# Nanobody substitutions against Sm D2

Our target is small nuclear ribonucleoprotein Sm D2 from Schizosaccharomyces pombe.

Target sequence: MADLVDKPRSELSEIELARLEEYEFSAGPLSVLQQAVKNHDQVLINCRNNKKLLARVKAFDRHSNMVLENVKEMWTEKKRTASGKKGKAINKDRFISKMFLRGDGVVLVVRIPSA

Starting nanobody, numbered sequentially along the chain: QVQLVESGGGLVQPGGSLRLSCAASGFAFSSPSIKAIGWFRQAPGQGLEAVAAIIPIMDFNYYADSVKGRFTISRDNSKNTLYLQMNSLRAEDTAVYYCAASTSPYTLSPSAFKYWGQGTLVTVSS

Every structure and outcome here is a computer prediction, with nothing measured in the lab.

## Met58→Glu + Pro105→Gly

We begin with binder Met58, in CDR2, which lies against target Leu44, Ile45, Asn46, Leu108 and Val110. Binder Pro105, in CDR3, grazes target residues 108–110. With both replaced, predicted affinity falls sharply, so we keep the starting design as the parent. No reliable pose emerges. Burying a charge or loosening the loop could be responsible.

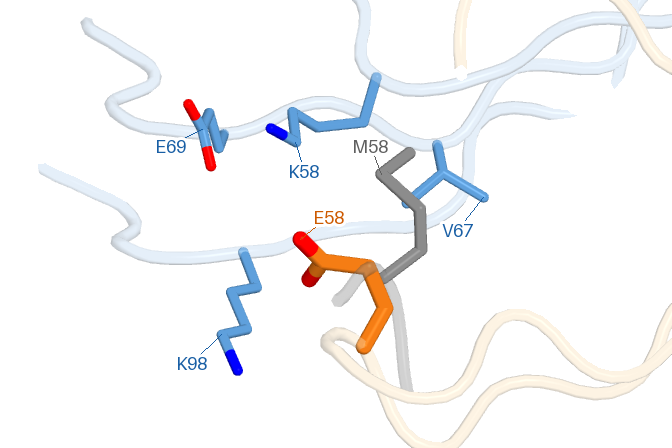
Met58→Glu, with the old binder overlaid on the new pose, shows the old side chain in gray, the new in orange, and target Lys58, Val67, Glu69 and Lys98 in blue. These views use one predicted model apiece and draw its polar contacts as dashes; some don't hold up in repeat predictions, and the text doesn't count them.

## Tyr62→Leu + Tyr106→Phe + Leu108→Ile

Binder Tyr62 touches target Ile112, and binder Tyr106 touches target Pro29 and Val32. Binder Tyr106 and Leu108 both hydrogen-bond to target Arg111, backbone to backbone. These substitutions are expected to hurt, and the parent stays. The pose becomes uncertain, and we cannot single out a cause.

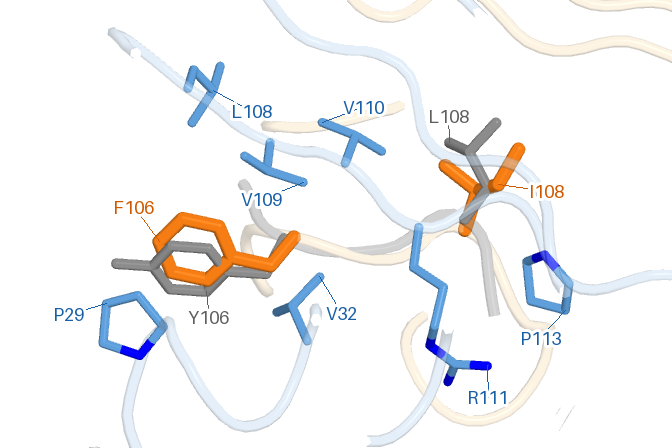
Tyr106→Phe + Leu108→Ile beside target Pro29, Val32 and Arg111.

## Ser104→Asn

Binder Ser104, in CDR3, makes no consistent contact with the target. With asparagine, predicted affinity rises, and this design becomes the parent. Asn104 has no steady partner either, so contacts do not explain the gain.

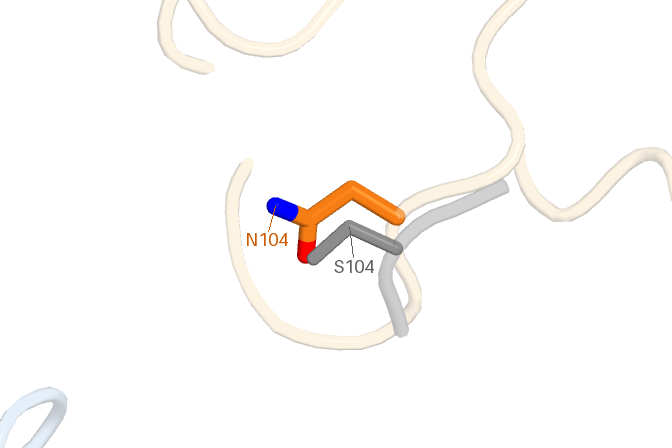
Ser104→Asn, with no target residue near enough to draw.

## Ile55→Leu + Ser109→Ala

Binder Ile55 brushes target Leu44 and Val110, while binder Ser109 skims target Arg111 and Pro113. The pair is predicted to stabilize the complex, and we carry both forward. Leu55 now rests on target Val110, and Ala109 on target Pro113. Closer nonpolar packing at either site may explain this.

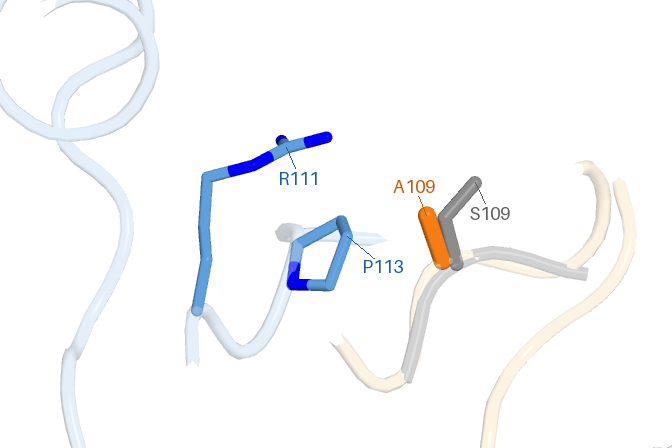
Ser109→Ala beside target Arg111 and Pro113.

## Ala109→Tyr

What if binder Ala109, against target Pro113, becomes much larger? Predicted affinity is essentially unchanged, so we keep alanine. Tyrosine still touches Pro113 and hydrogen-bonds to target Asp41 and Arg111, but binder Glu49 leaves target Ala115. Gains and losses may cancel.

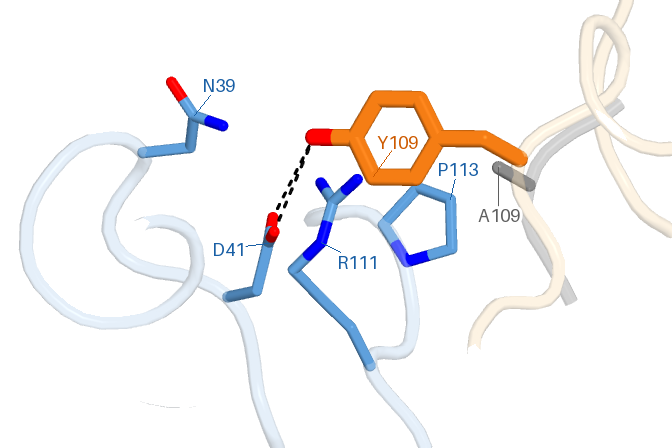
Ala109→Tyr with target Asn39, Asp41, Arg111 and Pro113.

## Met58→Ile + Phe60→Val

In this parent, binder Met58 covers its original patch and makes a backbone hydrogen bond to target Lys52. Binder Phe60 meets target Leu44, Lys52 and Met74. Predicted affinity decreases with these substitutions, and we drop them. Ile58 reaches only target Leu44 and Asn46, and Val60 loses Lys52. Short, branched side chains probably cover this strand surface less well.

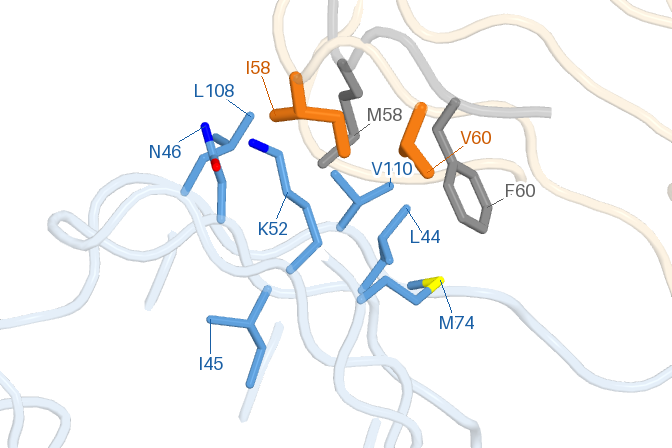
Met58→Ile + Phe60→Val with target Leu44, Asn46, Lys52 and Met74.

## Phe60→Glu + Tyr62→Trp + Leu108→Val

Here we replace binder Phe60, on target Leu44, Lys52 and Met74, along with binder Tyr62, on target Ile112, and binder Leu108, bonded to target Arg111. The combination is predicted to destabilize the complex severely, and the parent stands. The binder cannot be placed with confidence. A carboxylate facing largely nonpolar neighbors is one plausible cause.

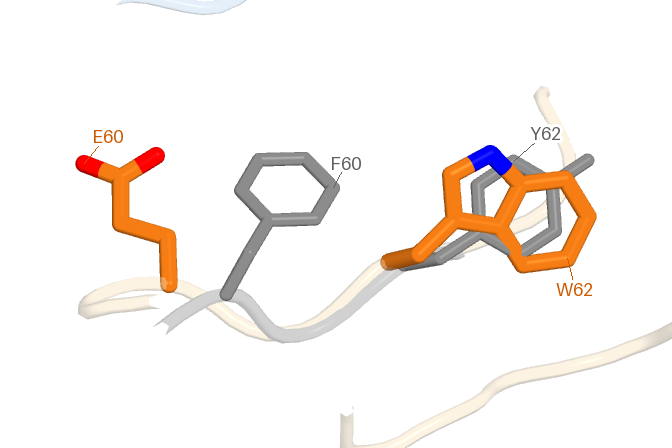
Phe60→Glu + Tyr62→Trp, with the old binder overlaid on the new pose and no target residue close enough to draw.

## Tyr106→Ile + Thr107→Asp

Binder Tyr106 now touches target Val32 and Leu108, and binder Thr107 hydrogen-bonds to the backbone of target Arg111. Predicted affinity falls, so neither substitution stays. Ile106 keeps Val32 and its backbone bond, and Asp107 forms a salt bridge with Arg111. That apparently cannot offset losing the threonine's bond and packing at target Pro113 and Ala115.

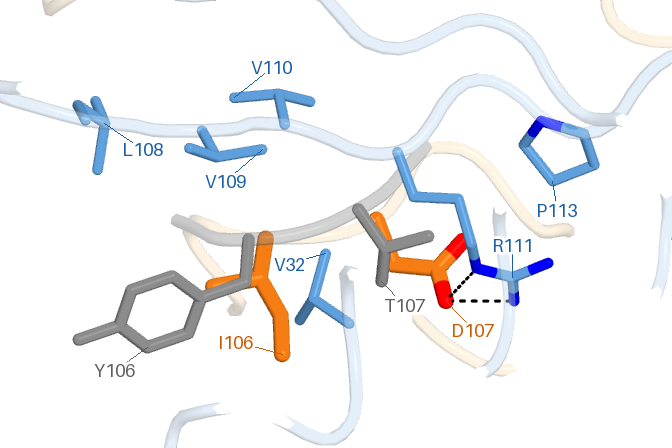
Tyr106→Ile + Thr107→Asp near target Val32, Leu108 and Arg111.

## Phe60→Asp + Tyr106→Phe

This design removes the binder ring covering target Leu44, Lys52 and Met74, and takes the hydroxyl off the ring beside target Val32 and Leu108. It is expected to hurt badly, and we retain the parent. There is no dependable pose to read. The charge at 60 is the more drastic change, but it is not tested alone.

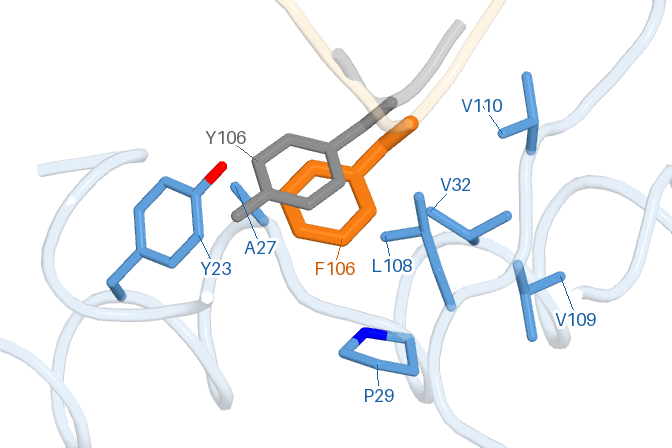
Tyr106→Phe among target Tyr23, Pro29, Val32 and Leu108.

## Ile37→Val + Met58→Phe + Tyr106→Gly

Binder Ile37 has no steady target contact, Met58 covers the patch around target Leu44, and Tyr106 meets target Val32 and Leu108. Predicted affinity holds about level, and the parent remains. In a shifted pose, Phe58 covers methionine's patch and Gly106 keeps the backbone bond to target Arg111. The ring at 106 may be dispensable, although the substitutions could be compensating for one another.

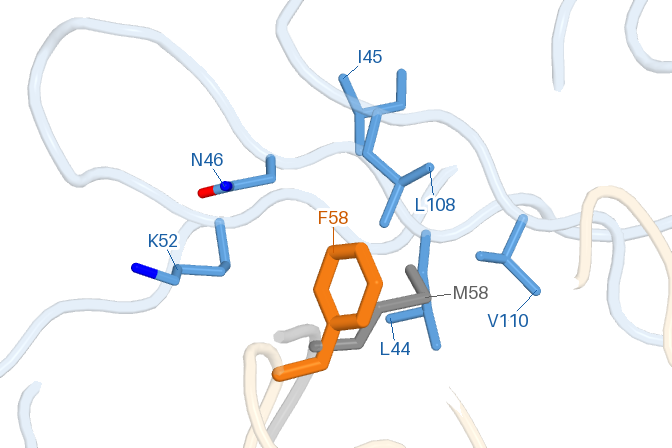
Met58→Phe near target Leu44, Asn46, Lys52 and Val110, with the old binder overlaid on the new pose.

## Tyr106→Trp

Now binder Tyr106, against target Val32 and Leu108, changes alone. Tryptophan is predicted to destabilize the complex and is set aside. It adds target Pro29, but binder Ala109 loses target Pro113. Perhaps the larger ring nudges the rest of the loop away.

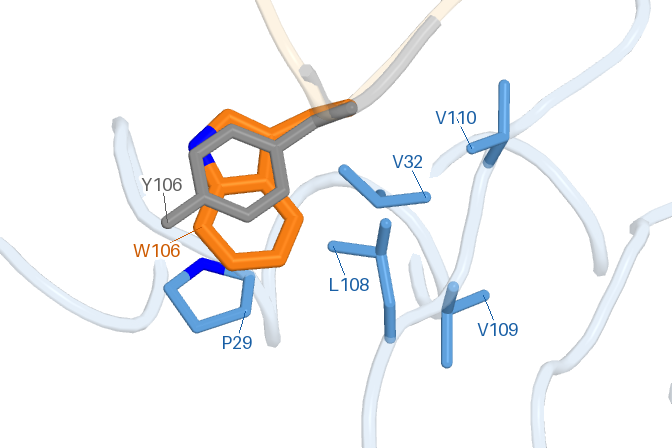
Tyr106→Trp beside target Pro29, Val32 and Leu108.

## Leu55→Val

Binder Leu55 rests on target Val110. When it is shortened, predicted affinity decreases, so leucine stays. Val55 makes no lasting contact, and binder Met58 also loses Val110. New contacts form elsewhere, but valine seems too short to support this patch.

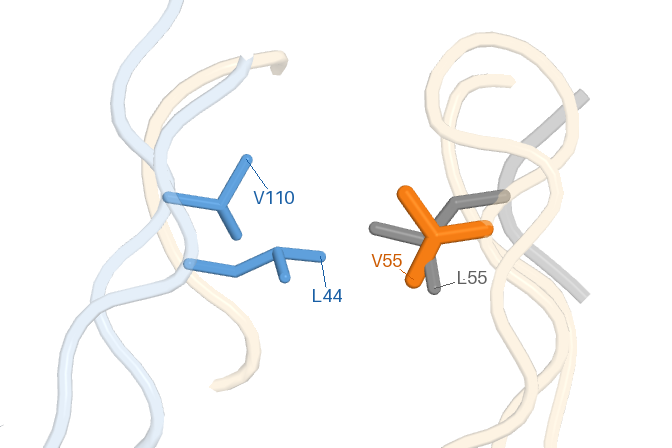
Leu55→Val with target Leu44 and Val110.

## Met58→Val + Phe60→Asp

We return to binder Met58 and Phe60, which together span the target strands around Leu44, Met74 and Val110. Predicted affinity falls steeply, and we keep the parent. The pose shifts, with Val58 touching only target Asn46 and Leu108, and Asp60 forming a salt bridge with target Lys52. Charge pairing appears a poor exchange for broad nonpolar coverage.

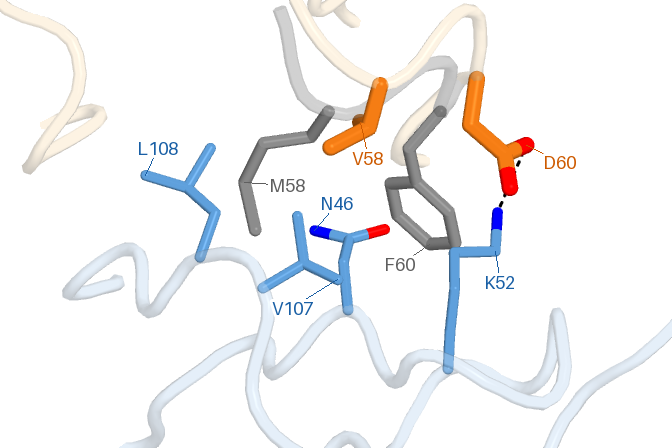
Met58→Val + Phe60→Asp near target Asn46, Lys52, Val107 and Leu108, with the old binder overlaid on the new pose.

## Leu108→Trp

Binder Leu108 pairs its backbone with that of target Arg111. Tryptophan here is expected to hurt, and we leave it behind. It keeps the bond and reaches target Ile112 and Pro113, but binder Glu49, Leu55 and Phe60 all lose contacts. Its bulk may disturb the wider fit.

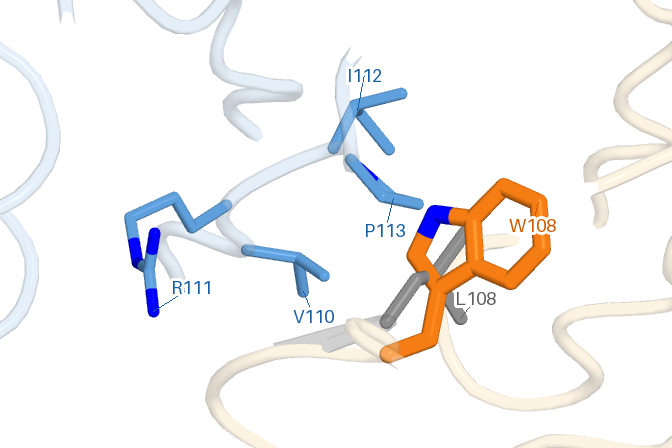
Leu108→Trp against target Val110, Arg111, Ile112 and Pro113.

## Ile57→Leu

Binder Ile57 only grazes target Asn46 and Leu108. Predicted affinity increases slightly with leucine, giving us a new parent. Leu57 settles against target Leu108 while binder Leu55 loses target Val110, a trade that may explain the small gain.

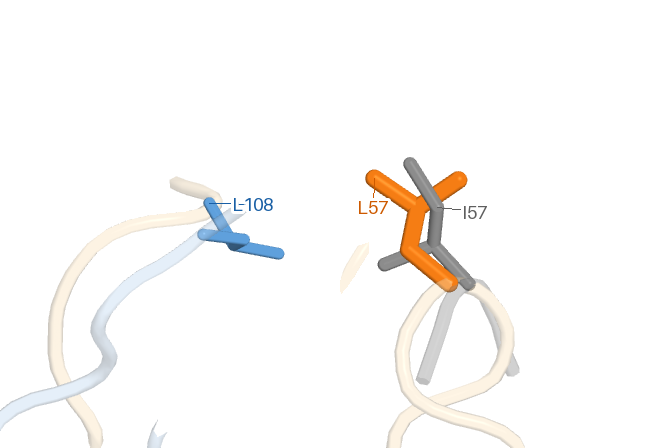
Ile57→Leu beside target Leu108.

## Ala36→His + Pro105→Leu + Tyr106→Gly

Binder Ala36, in CDR1, has no steady partner. Binder Pro105 skims target residues 108–110, and Tyr106 touches target Pro29, Val32 and Leu108. Together the substitutions are expected to help slightly, and we keep all three. His36 reaches target Val110, Leu105 meets target Leu108, and Gly106 retains its backbone bond. Binder Leu55 regains Val110 as Leu57 loses its contact. The new packing may make up for the missing ring.

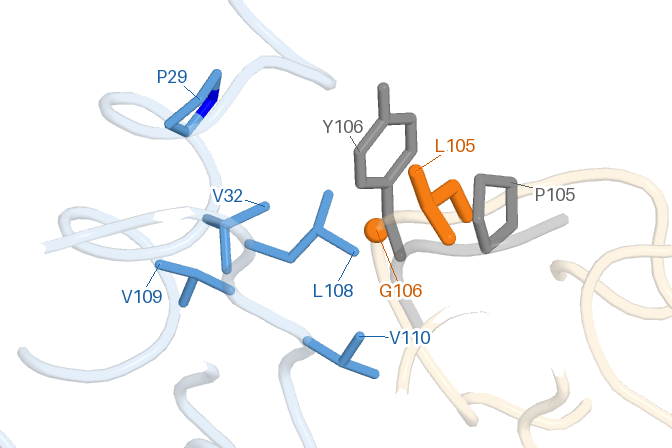
Pro105→Leu + Tyr106→Gly with target Pro29, Val32, Leu108 and Val110.

## What this target wants

That last design is the best overall, with predicted affinity far above the start and a moderately confident modelled interface. It carries Ala36→His + Ile55→Leu + Ile57→Leu + Ser104→Asn + Pro105→Leu + Tyr106→Gly + Ser109→Ala.

Its sequence is: QVQLVESGGGLVQPGGSLRLSCAASGFAFSSPSIKHIGWFRQAPGQGLEAVAAILPLMDFNYYADSVKGRFTISRDNSKNTLYLQMNSLRAEDTAVYYCAASTNLGTLAPSAFKYWGQGTLVTVSS

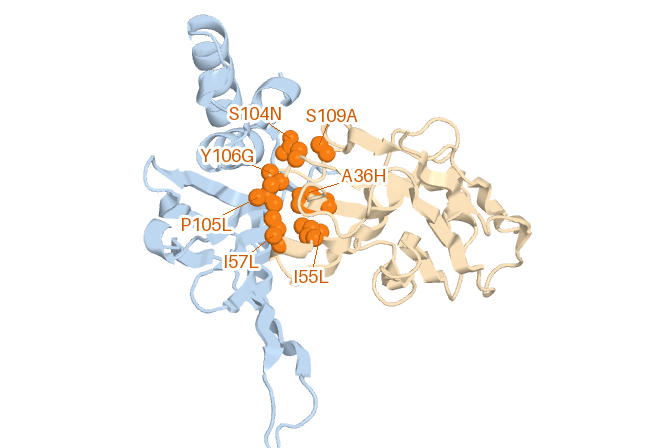
The whole final complex, with the target pale blue, the binder pale orange, and side chains that differ from the start as orange spheres.

The predictions favor nonpolar coverage of the target strands around Leu44, Met74, Leu108 and Val110. On the binder, that means methionine or possibly phenylalanine at 58, phenylalanine at 60, and leucine at 55 and, marginally, 57. His36 and Leu105 join this patch, though their separate contributions are unknown. Asn104 is favored without a steady contact.

The favored designs also hydrogen-bond binder residues 106–108 to the backbone of target Arg111, with binder Tyr62 and Leu108 on target Ile112 and Ala109 on target Pro113. Glycine can serve at 106 in the combinations tried, and alanine is enough at 109.

The predictions argue against valine at 55, tryptophan at 106 or 108, and combinations that put acidic or short, branched residues at 58 and 60. They give little reward for a new salt bridge or a bigger ring when existing packing is lost.